User: The target is a START domain-containing protein from Glaciecola.

Target sequence: MNKSLVAKDIISKGSKWLILLLVAFAPLVNAAKEQPAIDISIIDIDGQWQVEAKMQIQLSAVDFIKLLDSAPKNCSWMHNCKSVTLLKKSEENVREIQTRFDSPWPFSDRLMLTKSVIEYNQDHSEVAVYVSESGLLPSADELNNTVLVKNPKGTWRVSRVGEHYELSYIGSADADIAIPAFLLKHTLLSATQKTFENIYRLSLSKIKDAQ

Starting binder sequence: MTRRERYKRLLRETADALEDDFGEDSPEVAGLRRLASDDDESTADMLKAFIESLISLLGMGELKAALAEQEAEEAQ

Structure prediction before any mutation:
């Protein structure tokens, strides 16, 4: 029998540090265990899966747009994002981007070309981002090893709810033929859940930095 | 249906979905179909890798939900 080694050196740690962190960190541990209350659902509309999600966040509308605009530098808040490329910025409130998502073997990476239109309310306390399919085309090189997501649609919204902000998302796309149909619903739910969890963690980090 | 049979079904359905993009003669599709049909020890590592890929793609919660839906469909 030959087992591939996951070689893990067992490091015997001194247990001394354990003795001084007992009670004083209990409140901190409880705060770190706080999980977001993500309200997520999926429905079949005219043969397409539509995901809906919402949660409270600590990001303002402006900070959420900054998060979106940061994706070409670091897109890790989107589940499985490998890269984001800004293709065109035709107006201050319009972006056309290419997003590549990693997929584990045996599934192919996904390529998504989208156009986003950003609309604030009057005092910039709320924002909607309308996402649709870009009219731009991917390079043949990038398309060779990916499945192109067809007819992507979505709306992100940050609204003020009392003293808090609420992030909401509605999204859909045409059926993806390179994933078994019965897995597609679950893939969409999982990706949305994990993306929302990542955004939530970032919102907490911003609060800690402001303290 | 046993857990092994469910994963074998997932392998076949994944191969079917990929065939539209890669063709039936591709190494990827042929590999998945062979993995679905073989019971020998030499494919055990690849079956484990496939299950880990499903967990990476779906998470445990949605993978369990997908398997439960398969079982309910077969009971009809």
């Amino acid at each position: 029998m030959n087992k591939s080694l996951v070689a893990k050196d067992i490091i015997s740690k001194g247990s001394k540090w354990l003795i001084l962190l007992l009670v004083a960190f209990a409140p901190l541990v409880n705060a770190a265990k706080e999980q977001p209350a993500i309200d997520i659902s999926i429905i079949d509309i005219d043969g397409q899966w539509q995901v809906e999600a919402k949660m409270q966040i600590q990001l303002s509308a402006v900070d959420f747009i900054k998060l979106l605009d940061s994706a070409p530098k670091n897109c890790s808040w989107m589940h499985n994002c490998k890269s984001v490329t800004l293709l065109k910025k035709s107006e201050e409130n319009v972006r056309e981007i290419q997003t590549r998502f990693d997929s584990p073997w045996p599934f192919s990476d996904r390529l998504m070309l989208t156009k986003s239109v950003i609309e604030y309310n009057q005092d910039h306390s709320e924002v909607a981002v309308y996402v649709s399919e870009s009219g731009l085309l991917p390079s043949a090189d990038e398309l060779n090893n990916t499945v192109l997501v067809k007819n992507p649609k979505g709306t992100w919204r940050v609204s003020r709810v009392g003293e808090h902000y609420e992030l909401s998302y509605i999204g859909s796309a045409d059926a993806d033929i390179a994933i078994p149909a019965f897995l597609l619903k679950h893939t969409l739910l999982s990706a949305t859940q994990k993306t929302f969890e990542n955004i939530y963690r970032l919102s907490l980090s911003k609060i800690k930095d402001a303290q | 249906m046993t857990r092994r049979e469910r994963y074998k079904r997932l392998l076949r359905e994944t191969a079917d979905a990929l065939e539209d993009d890669f063709g039936e003669d591709s190494p990827e599709v042929a590999g998945l179909r062979r993995l679905a049909s073989d019971d020998d020890e030499s494919t055990a590592d690849m079956l484990k890798a496939f299950i880990e890929s499903l967990i990476s793609l779906l998470g445990m919660g949605e993978l369990k939900a997908a398997l439960a839906e398969q079982e309910a469909e077969e009971a009809q």

Expert: Every structure described here, and every gain, loss or lack of change, is a computational estimate rather than a measurement.

User: In the binder's first helix, Leu10 rests against target Phe182. What does Leu10→Val do?

Expert: This variant is predicted to bind far worse than the starting design, which remains the parent. No reliable bound arrangement emerges, so there are no new contacts to inspect. Valine is shorter and less favorable in a helix, and either property might matter in this background.

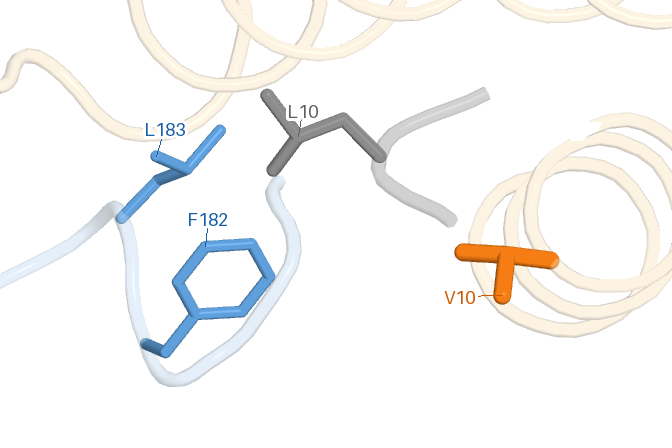
Binder Leu10→Val, with the old side chain in gray, the new one in orange, and target Phe182 and Leu183 in blue. Each close-up shows one of several predicted models, with close polar atoms joined by dashes; the description keeps to bonds found in a majority of the models.

User: Glu13, on the same helix, lies against target Pro180 and Phe182. How does Glu13→Trp fare?

Expert: Predicted affinity falls sharply, and the binder's placement becomes uncertain. An aromatic ring can pair well with proline or phenylalanine, but tryptophan may be too bulky for a space that flexible glutamate fits.

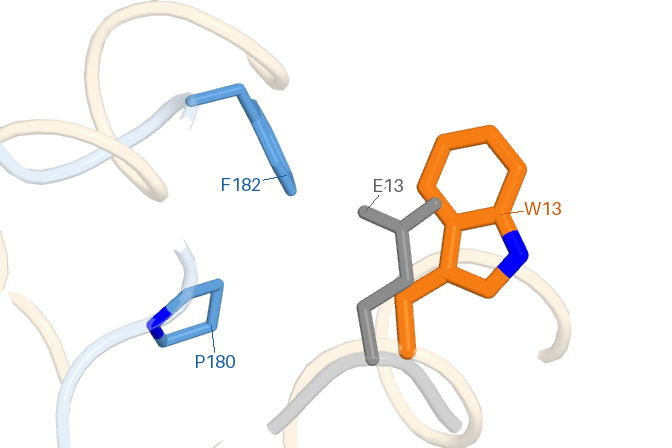
Binder Glu13→Trp beside target Pro180 and Phe182.

User: Binder Glu69, in helix 4, forms a salt bridge with target Lys185 and a hydrogen bond to His186. What about Glu69→Asn?

Expert: The substitution is predicted to be very damaging, and it yields no dependable model of the complex. Asparagine is neutral and shorter, so it cannot keep the salt bridge and may not reach the histidine.

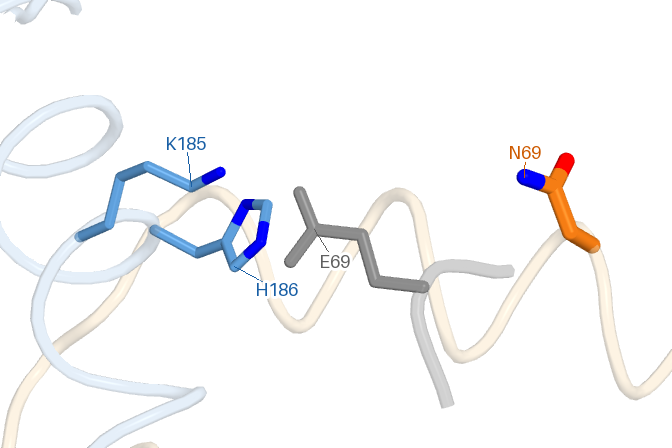
Binder Glu69→Asn with target Lys185 and His186.

User: Phe22, in binder helix 1, only grazes target Ser108. What happens with Phe22→Lys?

Expert: It outperforms the parent in silico by a wide margin and becomes the new parent. Lys22 hydrogen-bonds to target Ser108, and so does its binder neighbor Asp21. Binder Leu18 now meets target Phe107 and binder Glu28 meets target Pro106, while binder Leu32 loses touch with target Trp105. A flexible polar side chain probably suits the serine better than a phenyl ring does, helping the binder settle against this loop.

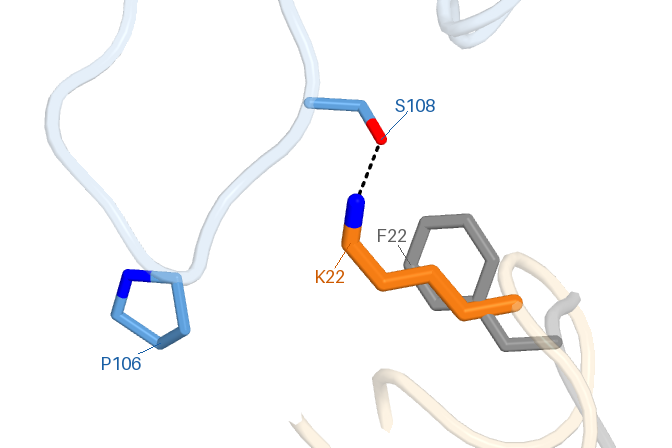
Binder Phe22→Lys near target Pro106 and Ser108.

User: In this parent, Glu28 of helix 2 leans on target Pro106. How does Glu28→Trp compare?

Expert: It underperforms badly in silico, with no trustworthy binding geometry. The large ring may crowd the target loop, though there are no modelled contacts to confirm that.

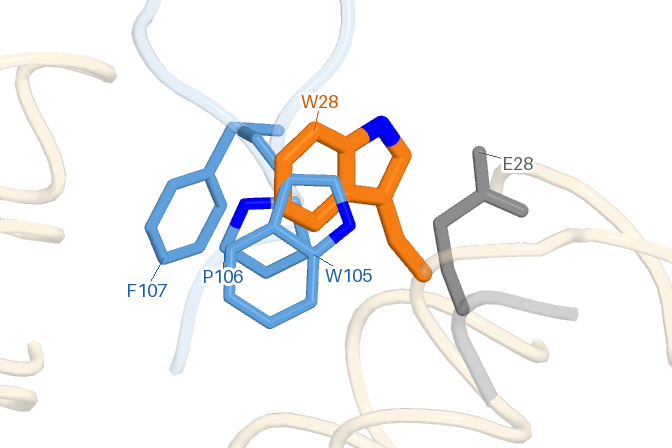
Binder Glu28→Trp alongside target Trp105, Pro106 and Phe107.

User: Binder Ser53, in helix 3, touches target Pro104 and hydrogen-bonds to the backbone of Trp105. What follows from Ser53→Ile?

Expert: A steep fall in predicted affinity follows, and the binder cannot be placed with confidence. Isoleucine has no hydroxyl to offer the target backbone, and its branched bulk probably fits poorly where the chains approach so closely.

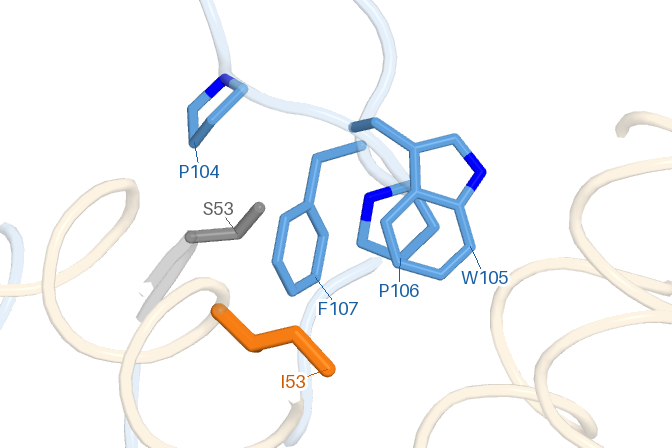
Binder Ser53→Ile with the target loop from Pro104 to Phe107.

User: The parent's Lys22 hydrogen-bonds to target Ser108. What does Lys22→Tyr give?

Expert: The variant is predicted to bind worse, so lysine stays. Tyr22 lies against Ser108 and hydrogen-bonds to both its side chain and its backbone. Binder Thr14 and Asp21 pick up target Pro180 and Ile177, respectively. However, binder Leu18 leaves target Phe107, and Asp21 gives up its bond to Ser108. Both aromatic residues tried here trail lysine, perhaps because a ring keeps these neighbors from engaging the loop.

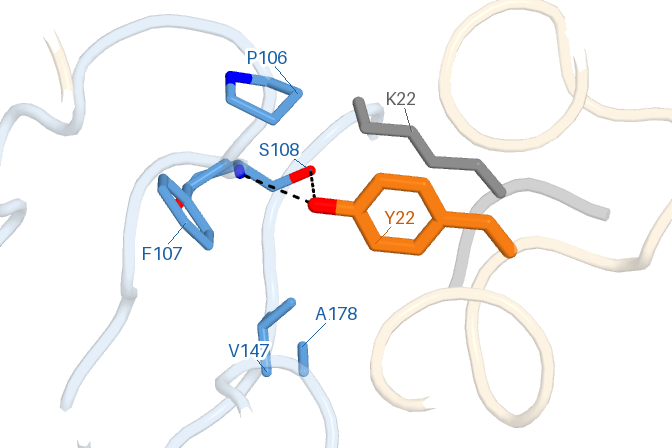
Binder Lys22→Tyr among target Pro106, Phe107, Ser108, Val147 and Ala178.

User: Ala17, in binder helix 1, sits against target Ile179 and Pro180. And Ala17→Leu?

Expert: Predicted affinity falls a long way. Leucine retains those partners and adds target Ala178. Nearby, binder Leu10 gains target Pro180, while binder Glu13 loses target Phe182. The larger side chain may shift the helix against the loop, at a cost that added hydrophobic contact does not repay.

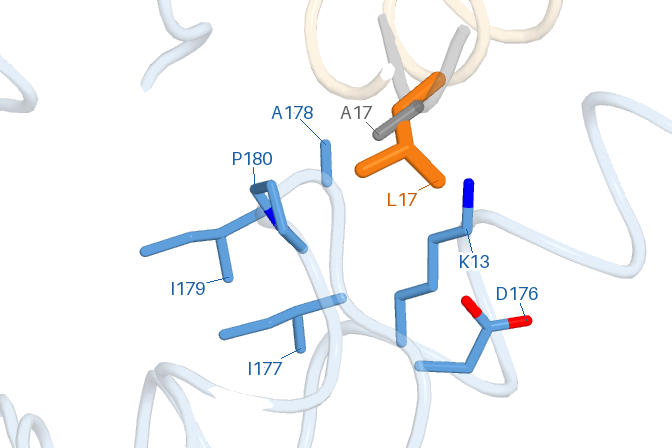
Binder Ala17→Leu facing the target stretch from Asp176 to Pro180.

User: Binder Gln70, in helix 4, contacts target Phe182. What is the effect of Gln70→Glu?

Expert: It is predicted to be tolerated, with about the same result as the parent, which keeps glutamine. Glutamate still touches Phe182. The side chains are similar in shape, and the added charge appears to matter little here.

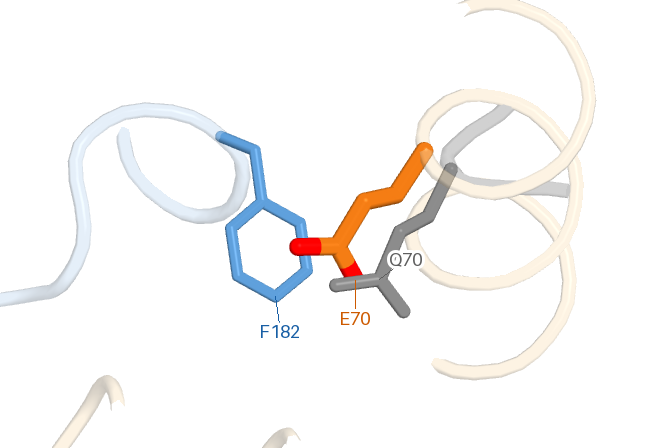
Binder Gln70→Glu next to target Phe182.

User: In the parent carrying Lys22, Leu10 touches target Phe182 and Leu183. How does Leu10→Val fare here?

Expert: Predicted affinity rises, and this variant becomes the parent. Val10 keeps Phe182 but not Leu183, and binder Ala66 and Gln70 also lose contact with target Phe182. These contacts do not explain the gain. The same substitution is predicted to be very damaging with Phe22 present, so its effect depends on the background. Possibly Lys22 anchors the binder well enough for a smaller residue to become useful.

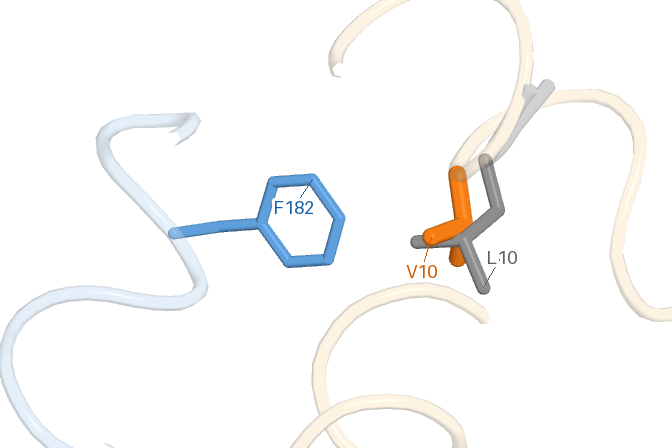
Binder Leu10→Val beside target Phe182.

User: Binder Ala17 now contacts target Ala178, Ile179 and Pro180. What about Ala17→Arg?

Expert: It underperforms the parent in silico. Arginine touches the same residues and binder Thr14 gains target Pro180, but binder Leu18 parts from target Phe107. Together with the leucine result, this suggests that a small side chain fits best against this largely nonpolar loop.

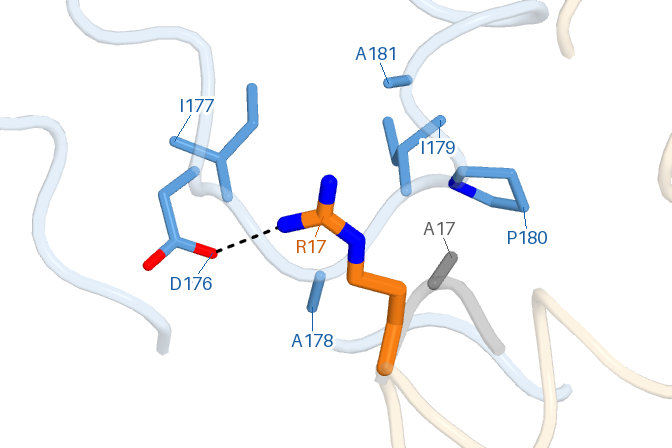
Binder Ala17→Arg with target residues Asp176 through Ala181.

User: Met60, in binder helix 4, has no consistent contact with the target. What does Met60→Val do?

Expert: Predicted binding is essentially unchanged, and the parent keeps methionine. Valine makes no lasting contact either, which probably explains why the substitution matters so little.

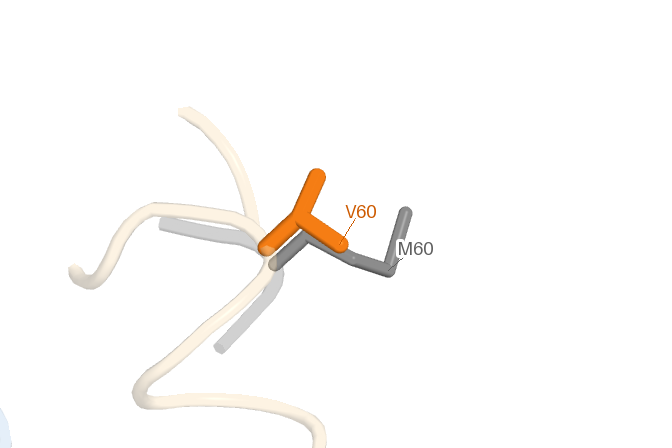
Binder Met60→Val, with no target residue near enough to be drawn.

User: The parent's Glu69 still pairs with target Lys185 and hydrogen-bonds to His186. How does Glu69→Trp compare?

Expert: It is predicted to bind far worse, and no convincing complex is modelled. Both the smaller asparagine and the larger tryptophan fare poorly, which points to the loss of glutamate's carboxylate as the likely shared cause.

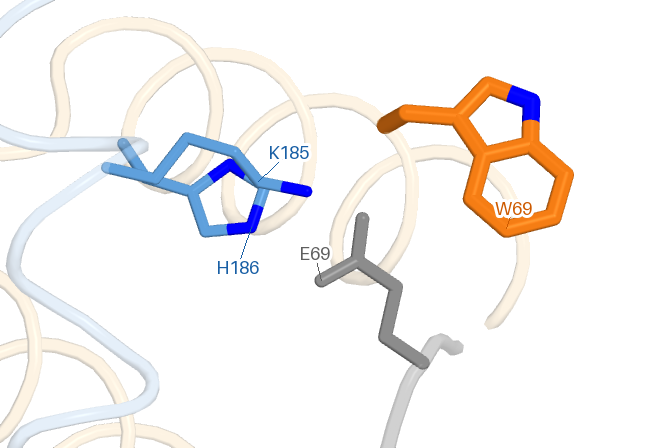
Binder Glu69→Trp near target Lys185 and His186.

User: Binder Val10 rests on target Phe182. What happens with Val10→Trp?

Expert: Predicted affinity falls, so valine stays. Tryptophan still contacts Phe182 but finds no additional partner. With Lys22 present, valine outperforms both leucine and tryptophan in silico, suggesting that a compact side chain fits better in that background.

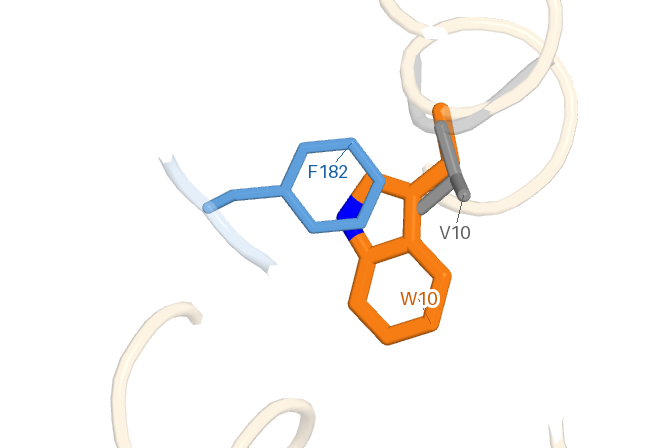
Binder Val10→Trp against target Phe182.

User: Leu54, in binder helix 3, lies against target Phe107. What is predicted for Leu54→Pro?

Expert: The substitution is predicted to be severely damaging, leaving the bound position unresolved. Proline lacks the backbone amide hydrogen that a helix uses for hydrogen bonding, so it probably distorts helix 3 as well as removing leucine's hydrophobic reach.

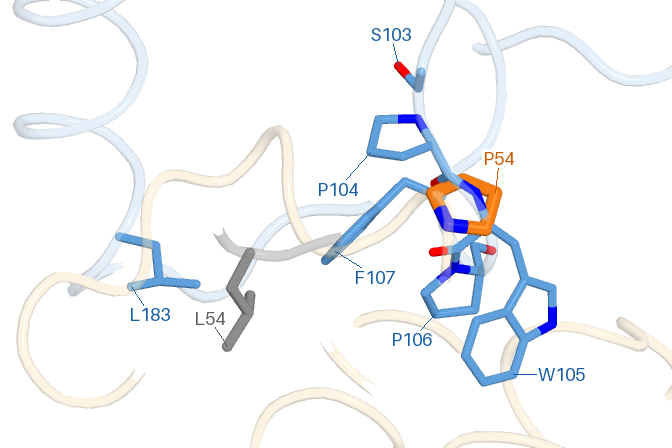
Binder Leu54→Pro with target Ser103 through Phe107 and Leu183.

User: Which design is best overall?

Expert: The variant carrying Phe22→Lys and Leu10→Val is best. It is predicted to bind far better than the starting design, and its interface is modelled with confidence.

Final binder sequence: MTRRERYKRVLRETADALEDDKGEDSPEVAGLRRLASDDDESTADMLKAFIESLISLLGMGELKAALAEQEAEEAQ

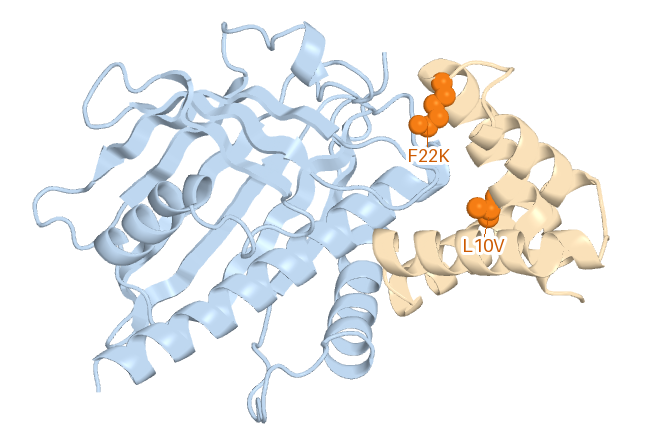
The whole final complex, with the target in pale blue, the binder in pale orange, and side chains that differ from the start as orange spheres.

User: What does this target want from a binder?

Expert: The predictions favor hydrophobic cover for the target loop from Pro104 to Phe107, supplied by binder Leu18, Leu32, Met46, Phe50, Leu54 and Leu57, although most of these roles rest on modelled contacts alone. Polar groups complete the fit: a small serine at binder position 53 bonds to the backbone of target Trp105, while binder Asp21 and Lys22 bond to target Ser108.

Against target Ala178 to Pro180, the predictions favor alanine at binder position 17. Target Phe182 is met by binder Glu13 and a compact aliphatic residue at position 10, with valine preferred only alongside Lys22. Farther along that target helix, Lys185 and His186 call for glutamate at binder position 69, with binder Leu58 and Glu62 also engaging His186 and Ser190.

On the binder, the predictions argue against tryptophan at positions 10, 13 and 28, larger residues at 17, aromatic rings at 22, hydrophobic bulk at 53, proline at 54 and loss of the negative charge at 69. Positions 60 and 70 appear more permissive, at least toward the conservative substitutions tried.